An asparagine on a helical face of the YfcL protein from Marinomonas primoryensis sat at the center of this binding site, where all three CDR loops of a 126-residue nanobody converged. Around it lay two threonines, a glutamine, and several lysines and glutamates. The structures and binding outcomes described here all came from computation, and none was measured.

Target sequence: MTITFAERADQLCDRLREMEHHAEEGDQLFYCAYLLGLLGLHSGTEGEGQKVFDNAFTTILQETLEVEGVMESDQENITALWETICKKEIS

Starting binder sequence: QVQLVESGGGLVQAGGSLRLSCAASGRTDDIYSMGWFRQAQGKEREFVATIDWLGGKTYYTNSVKGRFTISRDDATNTVYLQMNSLKPEDTAIYYCAAGEYVYYRPEYRESDFDYWGQGTQVTVSS

Backbone model:
């Protein structure tokens, strides 16, 4: 059973909102918002497959961080957050 | 299932060059990154270089920057490592690795890769 891009994006946003809800520091809130916004912009893309979506989004994220000139420390934290929600196994 | 076959290792004098090849076969549609690690005798396996299968972005460990070049041939699902200005310190078994995800980080980790070759010996004599 293959997850659609829309379903995967919703799943990832749910994970981000949970982390945002428990965030203790303002920087964490900004990193969550960054990913939520970017996922929202790309949630309408047609397709199937978790790995296909995750790899495509990883590439989009990396390109966006570079084009917008995001500070390296923020890029590292946003990327780490993405990897956490992307690889998280939910029981 | 993906199989990786390395070739091109051997003995070379310091200052010389070698070109390693690694051909992927099997379910290659699942491969999004390929790279090289190396292990000198008595040491832990360390990252050398990676290239992604989307935009072709490359990453190198600092000690090989400017001397090694990783490249790919999409038609044959093959990755190459051109090794120039070789030093005795480059002596190691070189392992090809392939992964189902891109990470875009300066040094990929062993856990970032899902498939491994058997390794090819590179020996650099002084």
């Amino acid at each position: 059973m293959t997850i659609t891009f829309a379903e995967r994006a919703d799943q990832l946003c749910d994970r981000l909102r949970e982390m945002e809800h428990h965030a203790e520091e303002g920087d964490q809130l900004f990193y969550c918002a960054y990913l939520l916004g970017l996922l929202g912009l790309h949630s309408g893309t047609e397709g199937e497959g978790q790995k296909v979506f995750d790899n495509a989004f990883t590439t989009i994220l990396q390109e966006t961080l570079e084009v917008e000139g995001v500070m390296e420390s923020d890029q590292e934290n946003i990327t780490a957050l993405w990897e956490t929600i992307c690889k998280k196994e939910i029981s | 299932q993906v199989q990786l076959v390395e070739s091109g290792g051997g003995l070379v004098q310091a200052g010389g060059s070698l070109r390693l090849s690694c051909a992927a076969s099997g379910r290659t549609d699942d491969i999004y990154s390929m790279g090289w690690f190396r292990q000198a005798q008595g040491k832990e396996r360390e990252f050398v270089a990676t290239i992604d299968w989307l935009g072709g972005k490359t990453y190198y460990t600092n000690s090989v920057k400017g001397r090694f070049t990783i490249s790919r041939d999409d038609a044959t699902n093959t990755v190459y490592l051109q090794m120039n200005s070789l030093k005795p310190e480059d002596t190691a078994i070189y392992y090809c690795a392939a992964g189902e995800y891109v990470y875009y980080r300066p040094e990929y980790r062993e856990s970032d890769f899902d498939y491994w070759g058997q390794g090819t010996q590179v020996t650099v004599s002084s």

Residues were numbered sequentially along each chain, without an antibody numbering scheme. In the starting design, binder Y32 in CDR1 and L54 in CDR2 rested against that asparagine, target N55, while E100 and V102 in CDR3 made backbone hydrogen bonds to it. Binder Y101 lay against target K51 and K87, binder Y103 against target E83 and K87, and binder Y104 across target T58, T59 and Q62. Salt bridges joined binder K57, E100 and R105 to target E66, K51 and E83, respectively. Each mutant was made from the running best, initially this design, and compared with it.

The first mutant modeled was Y32F+R105K, and it appeared to impair binding severely. It could not be placed on the target with confidence. Phenylalanine removed the hydroxyl from the ring beside target N55, and lysine kept the charge facing target E83 but gave up arginine's broad, hydrogen-bonding guanidinium group. Both mutations were chemically conservative, and either could have been responsible.

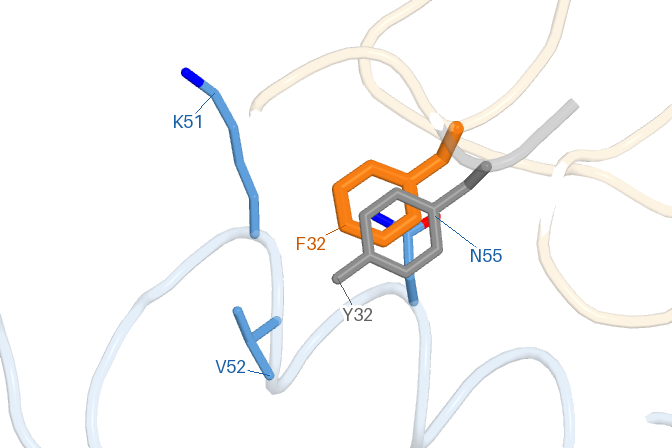
Y32F near target K51, V52 and N55, with the old side chain in gray, the new one in orange and the target's residues in blue. The close-ups each come from a single predicted structure, whose polar contacts are dashed; the text follows the consensus of the predictions, so the two can differ.

The binder with Y104H was expected to bind less avidly than the running best. Histidine lay against target T58, T59 and Q62 and hydrogen-bonded to T59, just as tyrosine had. The contacts therefore did not explain the loss, although the smaller ring may have covered this stretch of helix less fully.

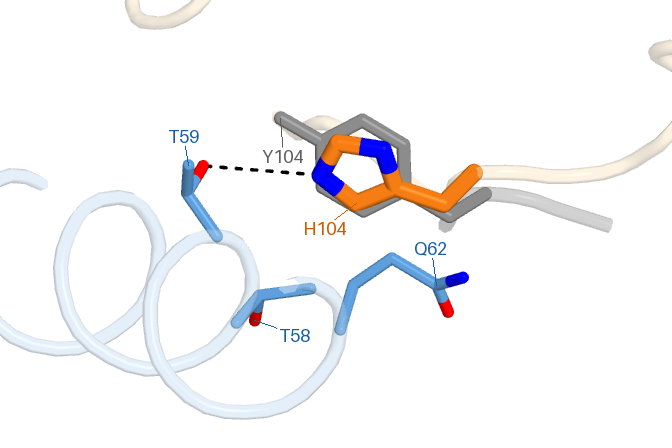
Y104H beside target T58, T59 and Q62.

Taken on its own, E100R was predicted to disfavor binding strongly. The CDR3 glutamate had leaned on target K51 and formed a salt bridge with it, whereas the mutant yielded no reliable complex. Reversing the charge put a positive group next to that lysine, so repulsion was a plausible cause.

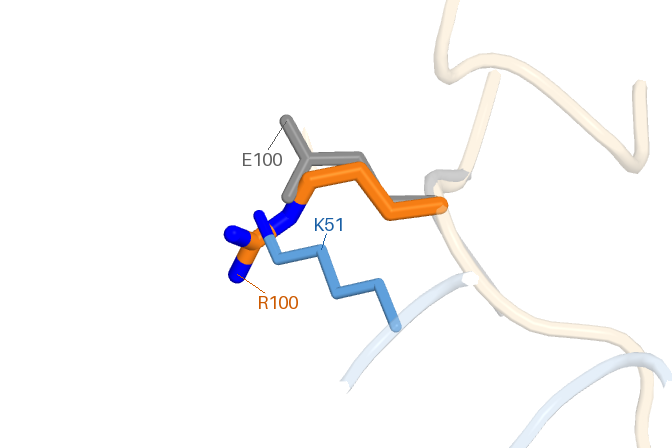
E100R near target K51, with the mutant laid onto the earlier design's pose.

For Y32V, the computed consequence for complex formation was a gain. Tyrosine had pressed against target N55, and the smaller valine only grazed it. Nearby in CDR1, however, binder D30 acquired a salt bridge with target K51. The benefit may thus have been indirect, with a compact, branched side chain letting the loop settle where its acid could reach the lysine. Y32V was carried forward in the new running best.

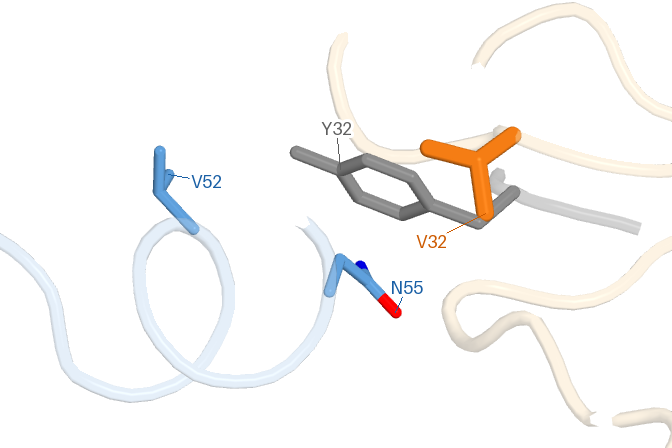
Y32V beside target V52 and N55.

Following L54E+V102L, predicted affinity decreased sharply relative to the running best. Binder L54 had rested on target N55, but the glutamate found no lasting partner. At binder position 102, leucine kept the backbone hydrogen bond and packing with target N55 while losing valine's contact with target T58. Binder Y103 gained packing and a hydrogen bond with target K87, evidently too little to compensate. The cost could not be divided between the two mutations.

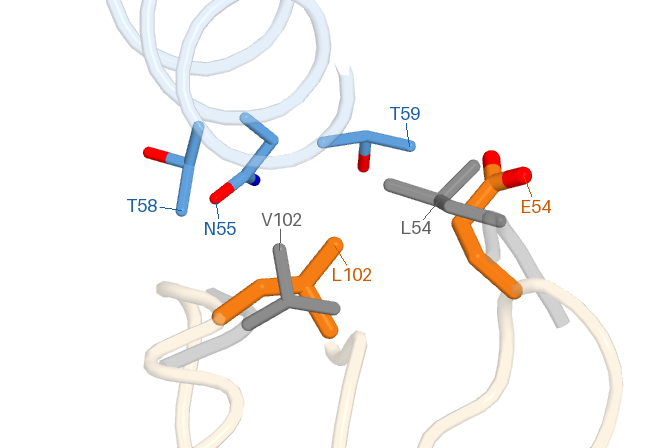
L54E and V102L with target N55, T58 and T59.

When V32Y+Y104W was modeled, it appeared to weaken binding greatly. No dependable binding arrangement emerged. The first mutation undid the favorable valine, and the second put a bulky indole where tyrosine had hydrogen-bonded to target T59. This mutant differed from the starting design only by Y104W, which suggested that a larger ring was no easy fit over the target's threonines.

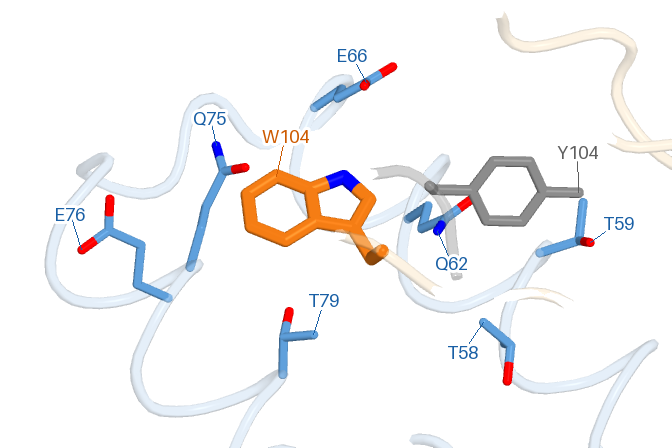
Y104W among target residues including T58, T59, Q62 and T79.

With L54Q+Y104T, the binder was expected to hold the target far less avidly than the running best. Its position on the target became uncertain. Glutamine put a polar amide in place of the leucine against target N55, and threonine was probably too short to span target T58, T59 and Q62 as tyrosine had. Either change might have removed useful packing.

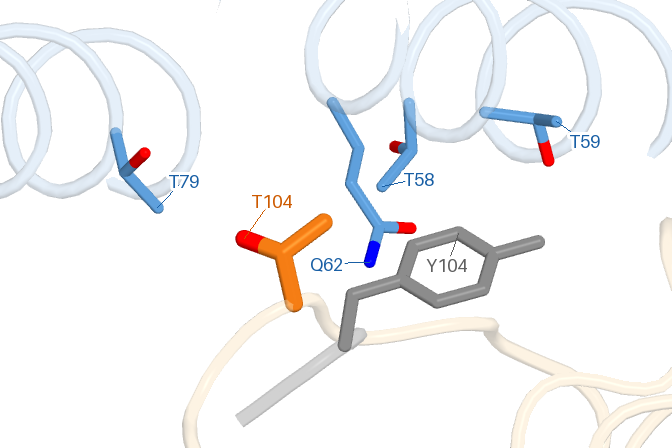
Y104T with target T58, T59, Q62 and T79.

Taken as a pair, L54H+Y104V appeared to disfavor binding heavily in the prediction. Again the complex was too uncertain for new contacts to be read. Histidine brought a polar ring to the leucine's place beside target N55, while valine offered neither tyrosine's reach nor a group able to hydrogen-bond to target T59. Because both short replacements for binder Y104 came with a mutation at L54, their own cost remained unknown.

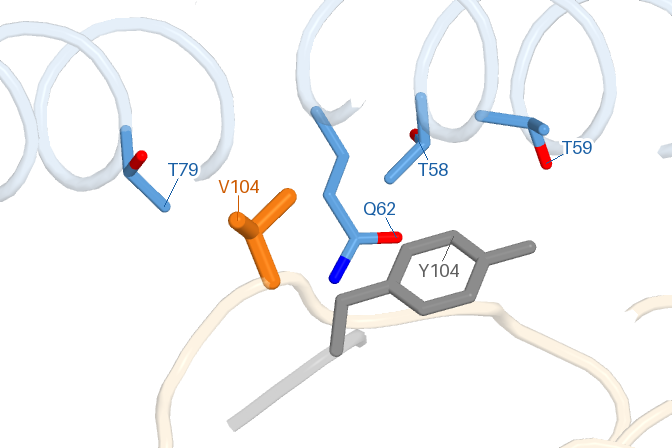
Y104V with target T58, T59, Q62 and T79.

The modeled consequence of Y101A for complex formation was a large loss. The CDR3 tyrosine had lain against target K51, and with only a methyl group left there the binder had no convincing placement. An aromatic ring can cover the long hydrocarbon stem of a lysine, and this one may also have helped hold the loop in shape.

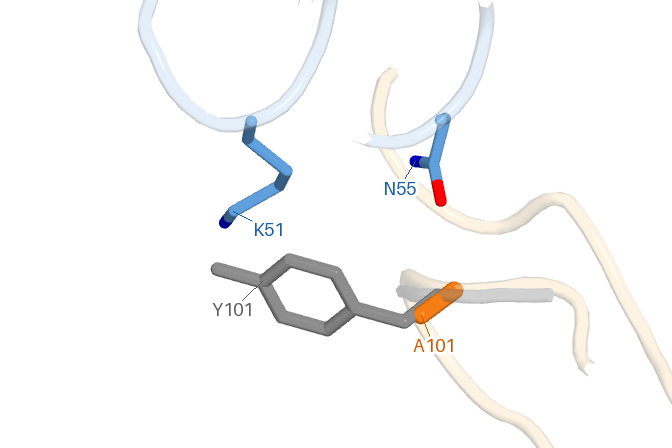
Y101A near target K51 and N55, with the mutant laid onto the earlier design's pose.

After R105N, computed affinity fell far below that of the running best. The CDR3 arginine had formed a salt bridge with target E83, and the mutant gave no trustworthy complex. Asparagine, being short, neutral and polar, probably could neither replace the charge pair nor offer much packing instead.

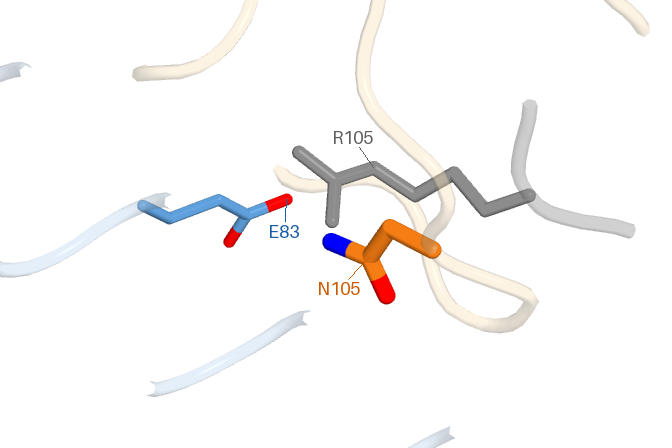
R105N near target E83.

The next mutant modeled was R105L, and it appeared to impair binding, though less drastically than R105N. The salt bridge disappeared, but leucine settled against target T79, A80 and E83. The rest of CDR3 shifted: binder Y101 met target D54, binder Y103 met target W82, and binder V102 gained a backbone hydrogen bond to target T58. In exchange, binder E100 lost its packing against target K51, and V102 lost its packing against target N55 and T58. Hydrophobic contact seemed to be only a partial substitute for the charge pair.

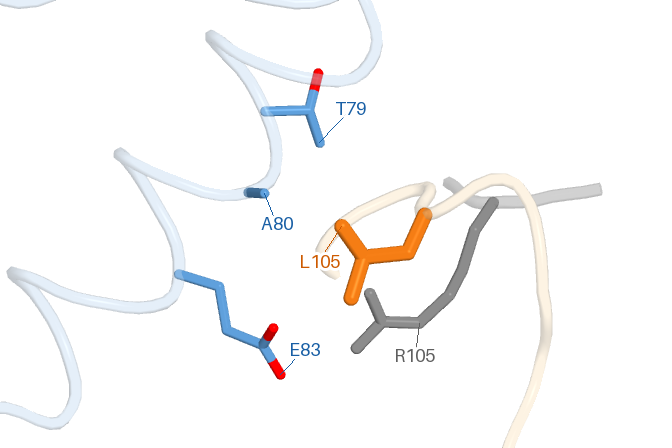
R105L with target T79, A80 and E83, with the old binder laid onto the new pose.

The binder carrying L54I+Y101N was predicted to bind much less avidly than the running best. No clear bound position was found for it. Isoleucine kept a hydrophobic group beside target N55 but moved its branch point, and asparagine removed the ring that had covered target K51. Losing that ring was a likely contributor given Y101A, although L54I was not tested alone.

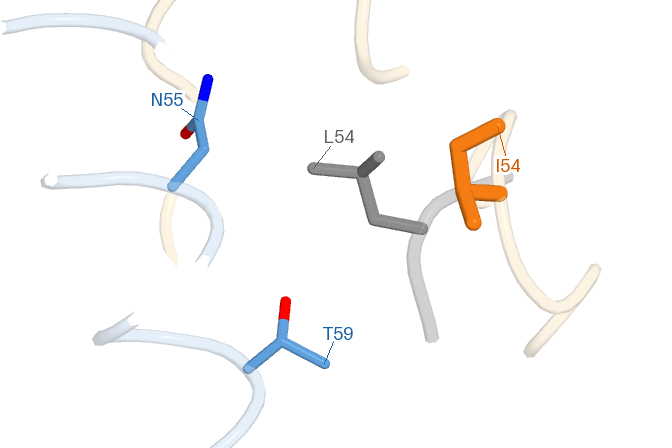
L54I near target N55 and T59, with the mutant laid onto the earlier design's pose.

Taken together, D30E+Y104R appeared to favor binding in the model. The longer acid at binder position 30 kept the salt bridge with target K51, though not aspartate's packing against it. Arginine lay across target T58, T59 and Q62 as tyrosine had, with its hydrogen bond going to Q62 instead of T59. Elsewhere, binder L54 gained contact with target T59, and target E83 picked up packing from binder Y103 and a salt bridge from binder R109. A long side chain with a polar tip apparently could serve at position 104 without being aromatic, but neither mutation could be credited separately. Both were carried forward with Y32V as the running best.

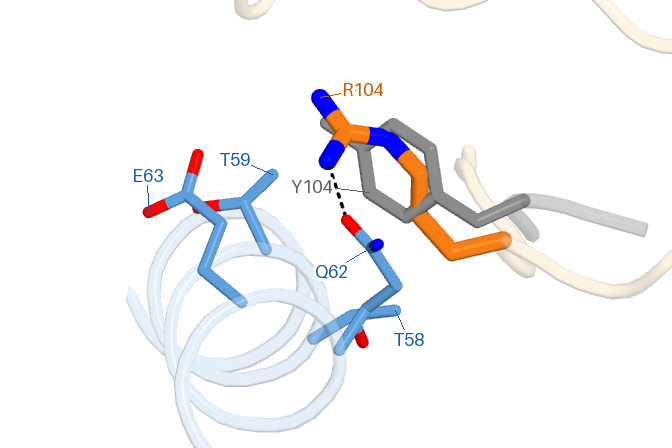
Y104R with target T58, T59, Q62 and E63.

For L54S+R104V, the predicted effect on complex formation was a heavy loss. Leucine had touched target N55 and T59, and arginine had covered target T58, T59 and Q62. With both shortened, the binder could not be positioned reliably. The two mutations probably stripped packing from the same stretch of helix, and valine could not replace the hydrogen bond to Q62.

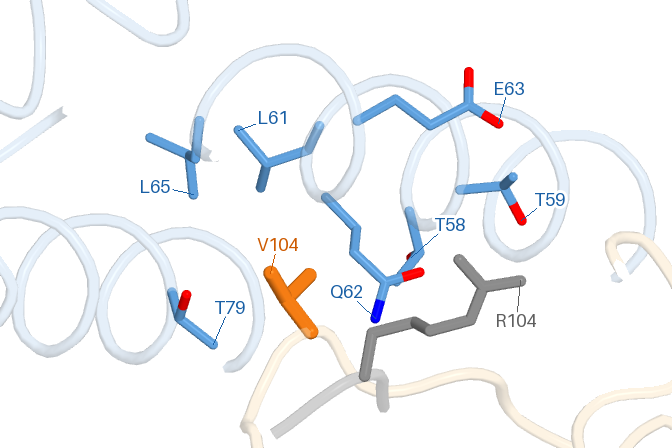
R104V among target residues including T58, T59, Q62 and E63.

Following V32A, modeled affinity decreased steeply against the running best. Alanine, like valine, only brushed target N55. Binder V102 lost its contact with target T58, while binder R104 gained a salt bridge with target E63. These modest changes did not readily explain so large a drop. Valine may have supported the binder's own loops in a way that a methyl group could not.

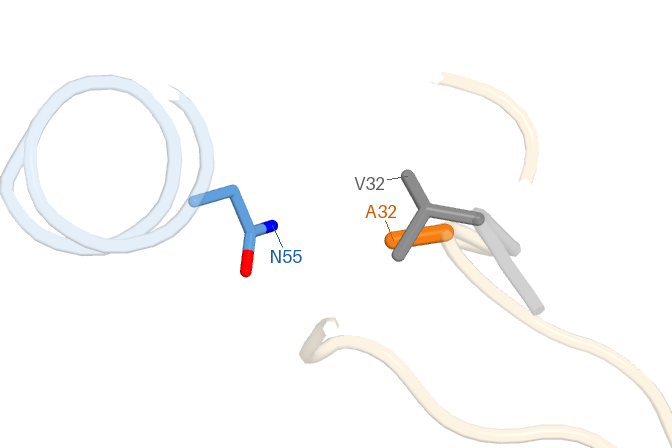
V32A beside target N55.

V32F was modeled at the same position, and it appeared to impair binding severely. Phenylalanine made fuller contact than valine, lying against target V52 and N55, and binder Y101 reached target K87. However, binder V102 lost its packing against target N55 and T58, and binder R104 came away from T58. The ring seemed to gain local contact at the expense of CDR3, which fitted the earlier preference for valine over tyrosine.

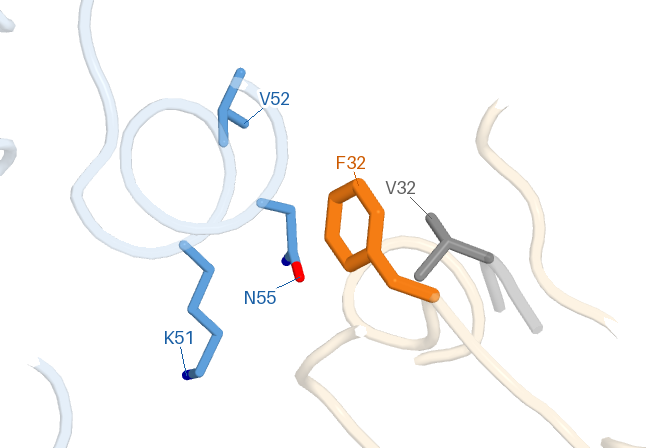
V32F with target K51, V52 and N55.

The binder with E100Y was expected to bind about as avidly as the running best. Tyrosine gave up the salt bridge with target K51 but still lay against that lysine, and the backbone hydrogen bond to target N55 remained. A negative charge thus seemed dispensable here, perhaps because binder E30 also paired with K51. The earlier E100R loss may have owed more to the added positive charge, though it arose in a different background. E100Y was not carried forward.

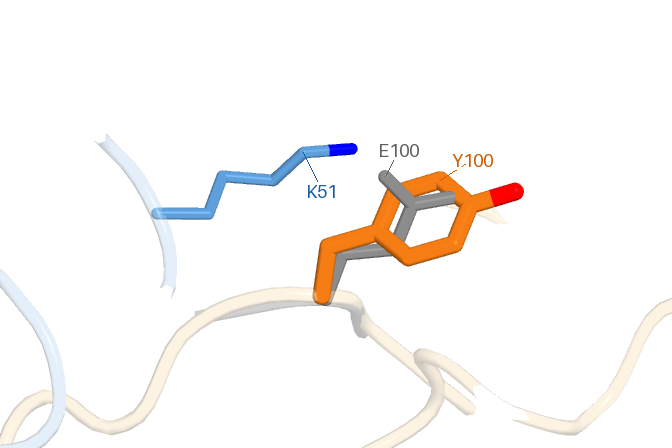
E100Y beside target K51.

Taken on its own, L54E was predicted to disfavor binding strongly. Leucine had rested against target N55 and T59, and with glutamate there the model settled on no credible complex. A carboxylate is costly to remove from water, and these neutral residues offered no opposite charge in return. The result also suggested that L54E had contributed to the loss with L54E+V102L.

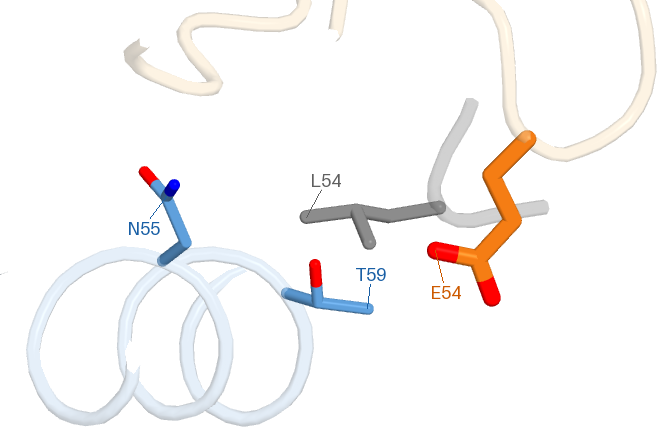
L54E near target N55 and T59.

The overall best design was D30E+Y32V+Y104R. It was predicted to bind far better than the starting design, with moderate confidence in its modeled interface.

Final binder sequence: QVQLVESGGGLVQAGGSLRLSCAASGRTDEIVSMGWFRQAQGKEREFVATIDWLGGKTYYTNSVKGRFTISRDDATNTVYLQMNSLKPEDTAIYYCAAGEYVYRRPEYRESDFDYWGQGTQVTVSS

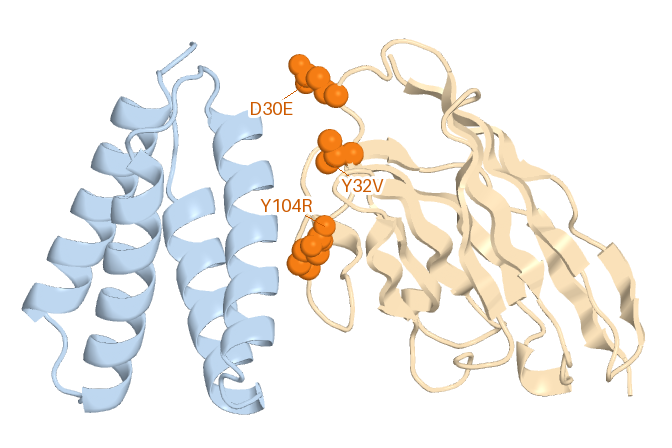
The whole final complex, with the target in pale blue, the binder in pale orange and the side chains that differ from the start as orange spheres.

The predictions favored a binder that laid CDR3 closely along target N55, T58, T59 and Q62 and met the charged residues on either side with opposite charges. At the center, binder positions 100 and 102 supplied backbone hydrogen bonds to target N55, with V102 and L54 providing hydrophobic packing. Binder position 104 did best with a long, hydrogen-bonding side chain, either tyrosine or, alongside D30E, arginine. Target K51 was best served by an acid at binder position 30, tyrosine at 101, and glutamate or tyrosine at 100. Target E83 was best met by arginine at binder position 105, joined in the final design by Y103 and R109. At binder position 32, valine was preferred to both smaller and aromatic side chains, although it scarcely reached the target.

The predictions disfavored arginine at binder position 100, glutamate at 54, histidine at 104, loss of the ring at 101 and neutral replacements for R105. Every mutant that replaced L54 or put threonine, valine or tryptophan at 104 also fared much worse, though most of those carried two mutations. New contacts alone were a poor guide: wherever they came with the loss of packing between binder V102 and target T58, predicted binding fell.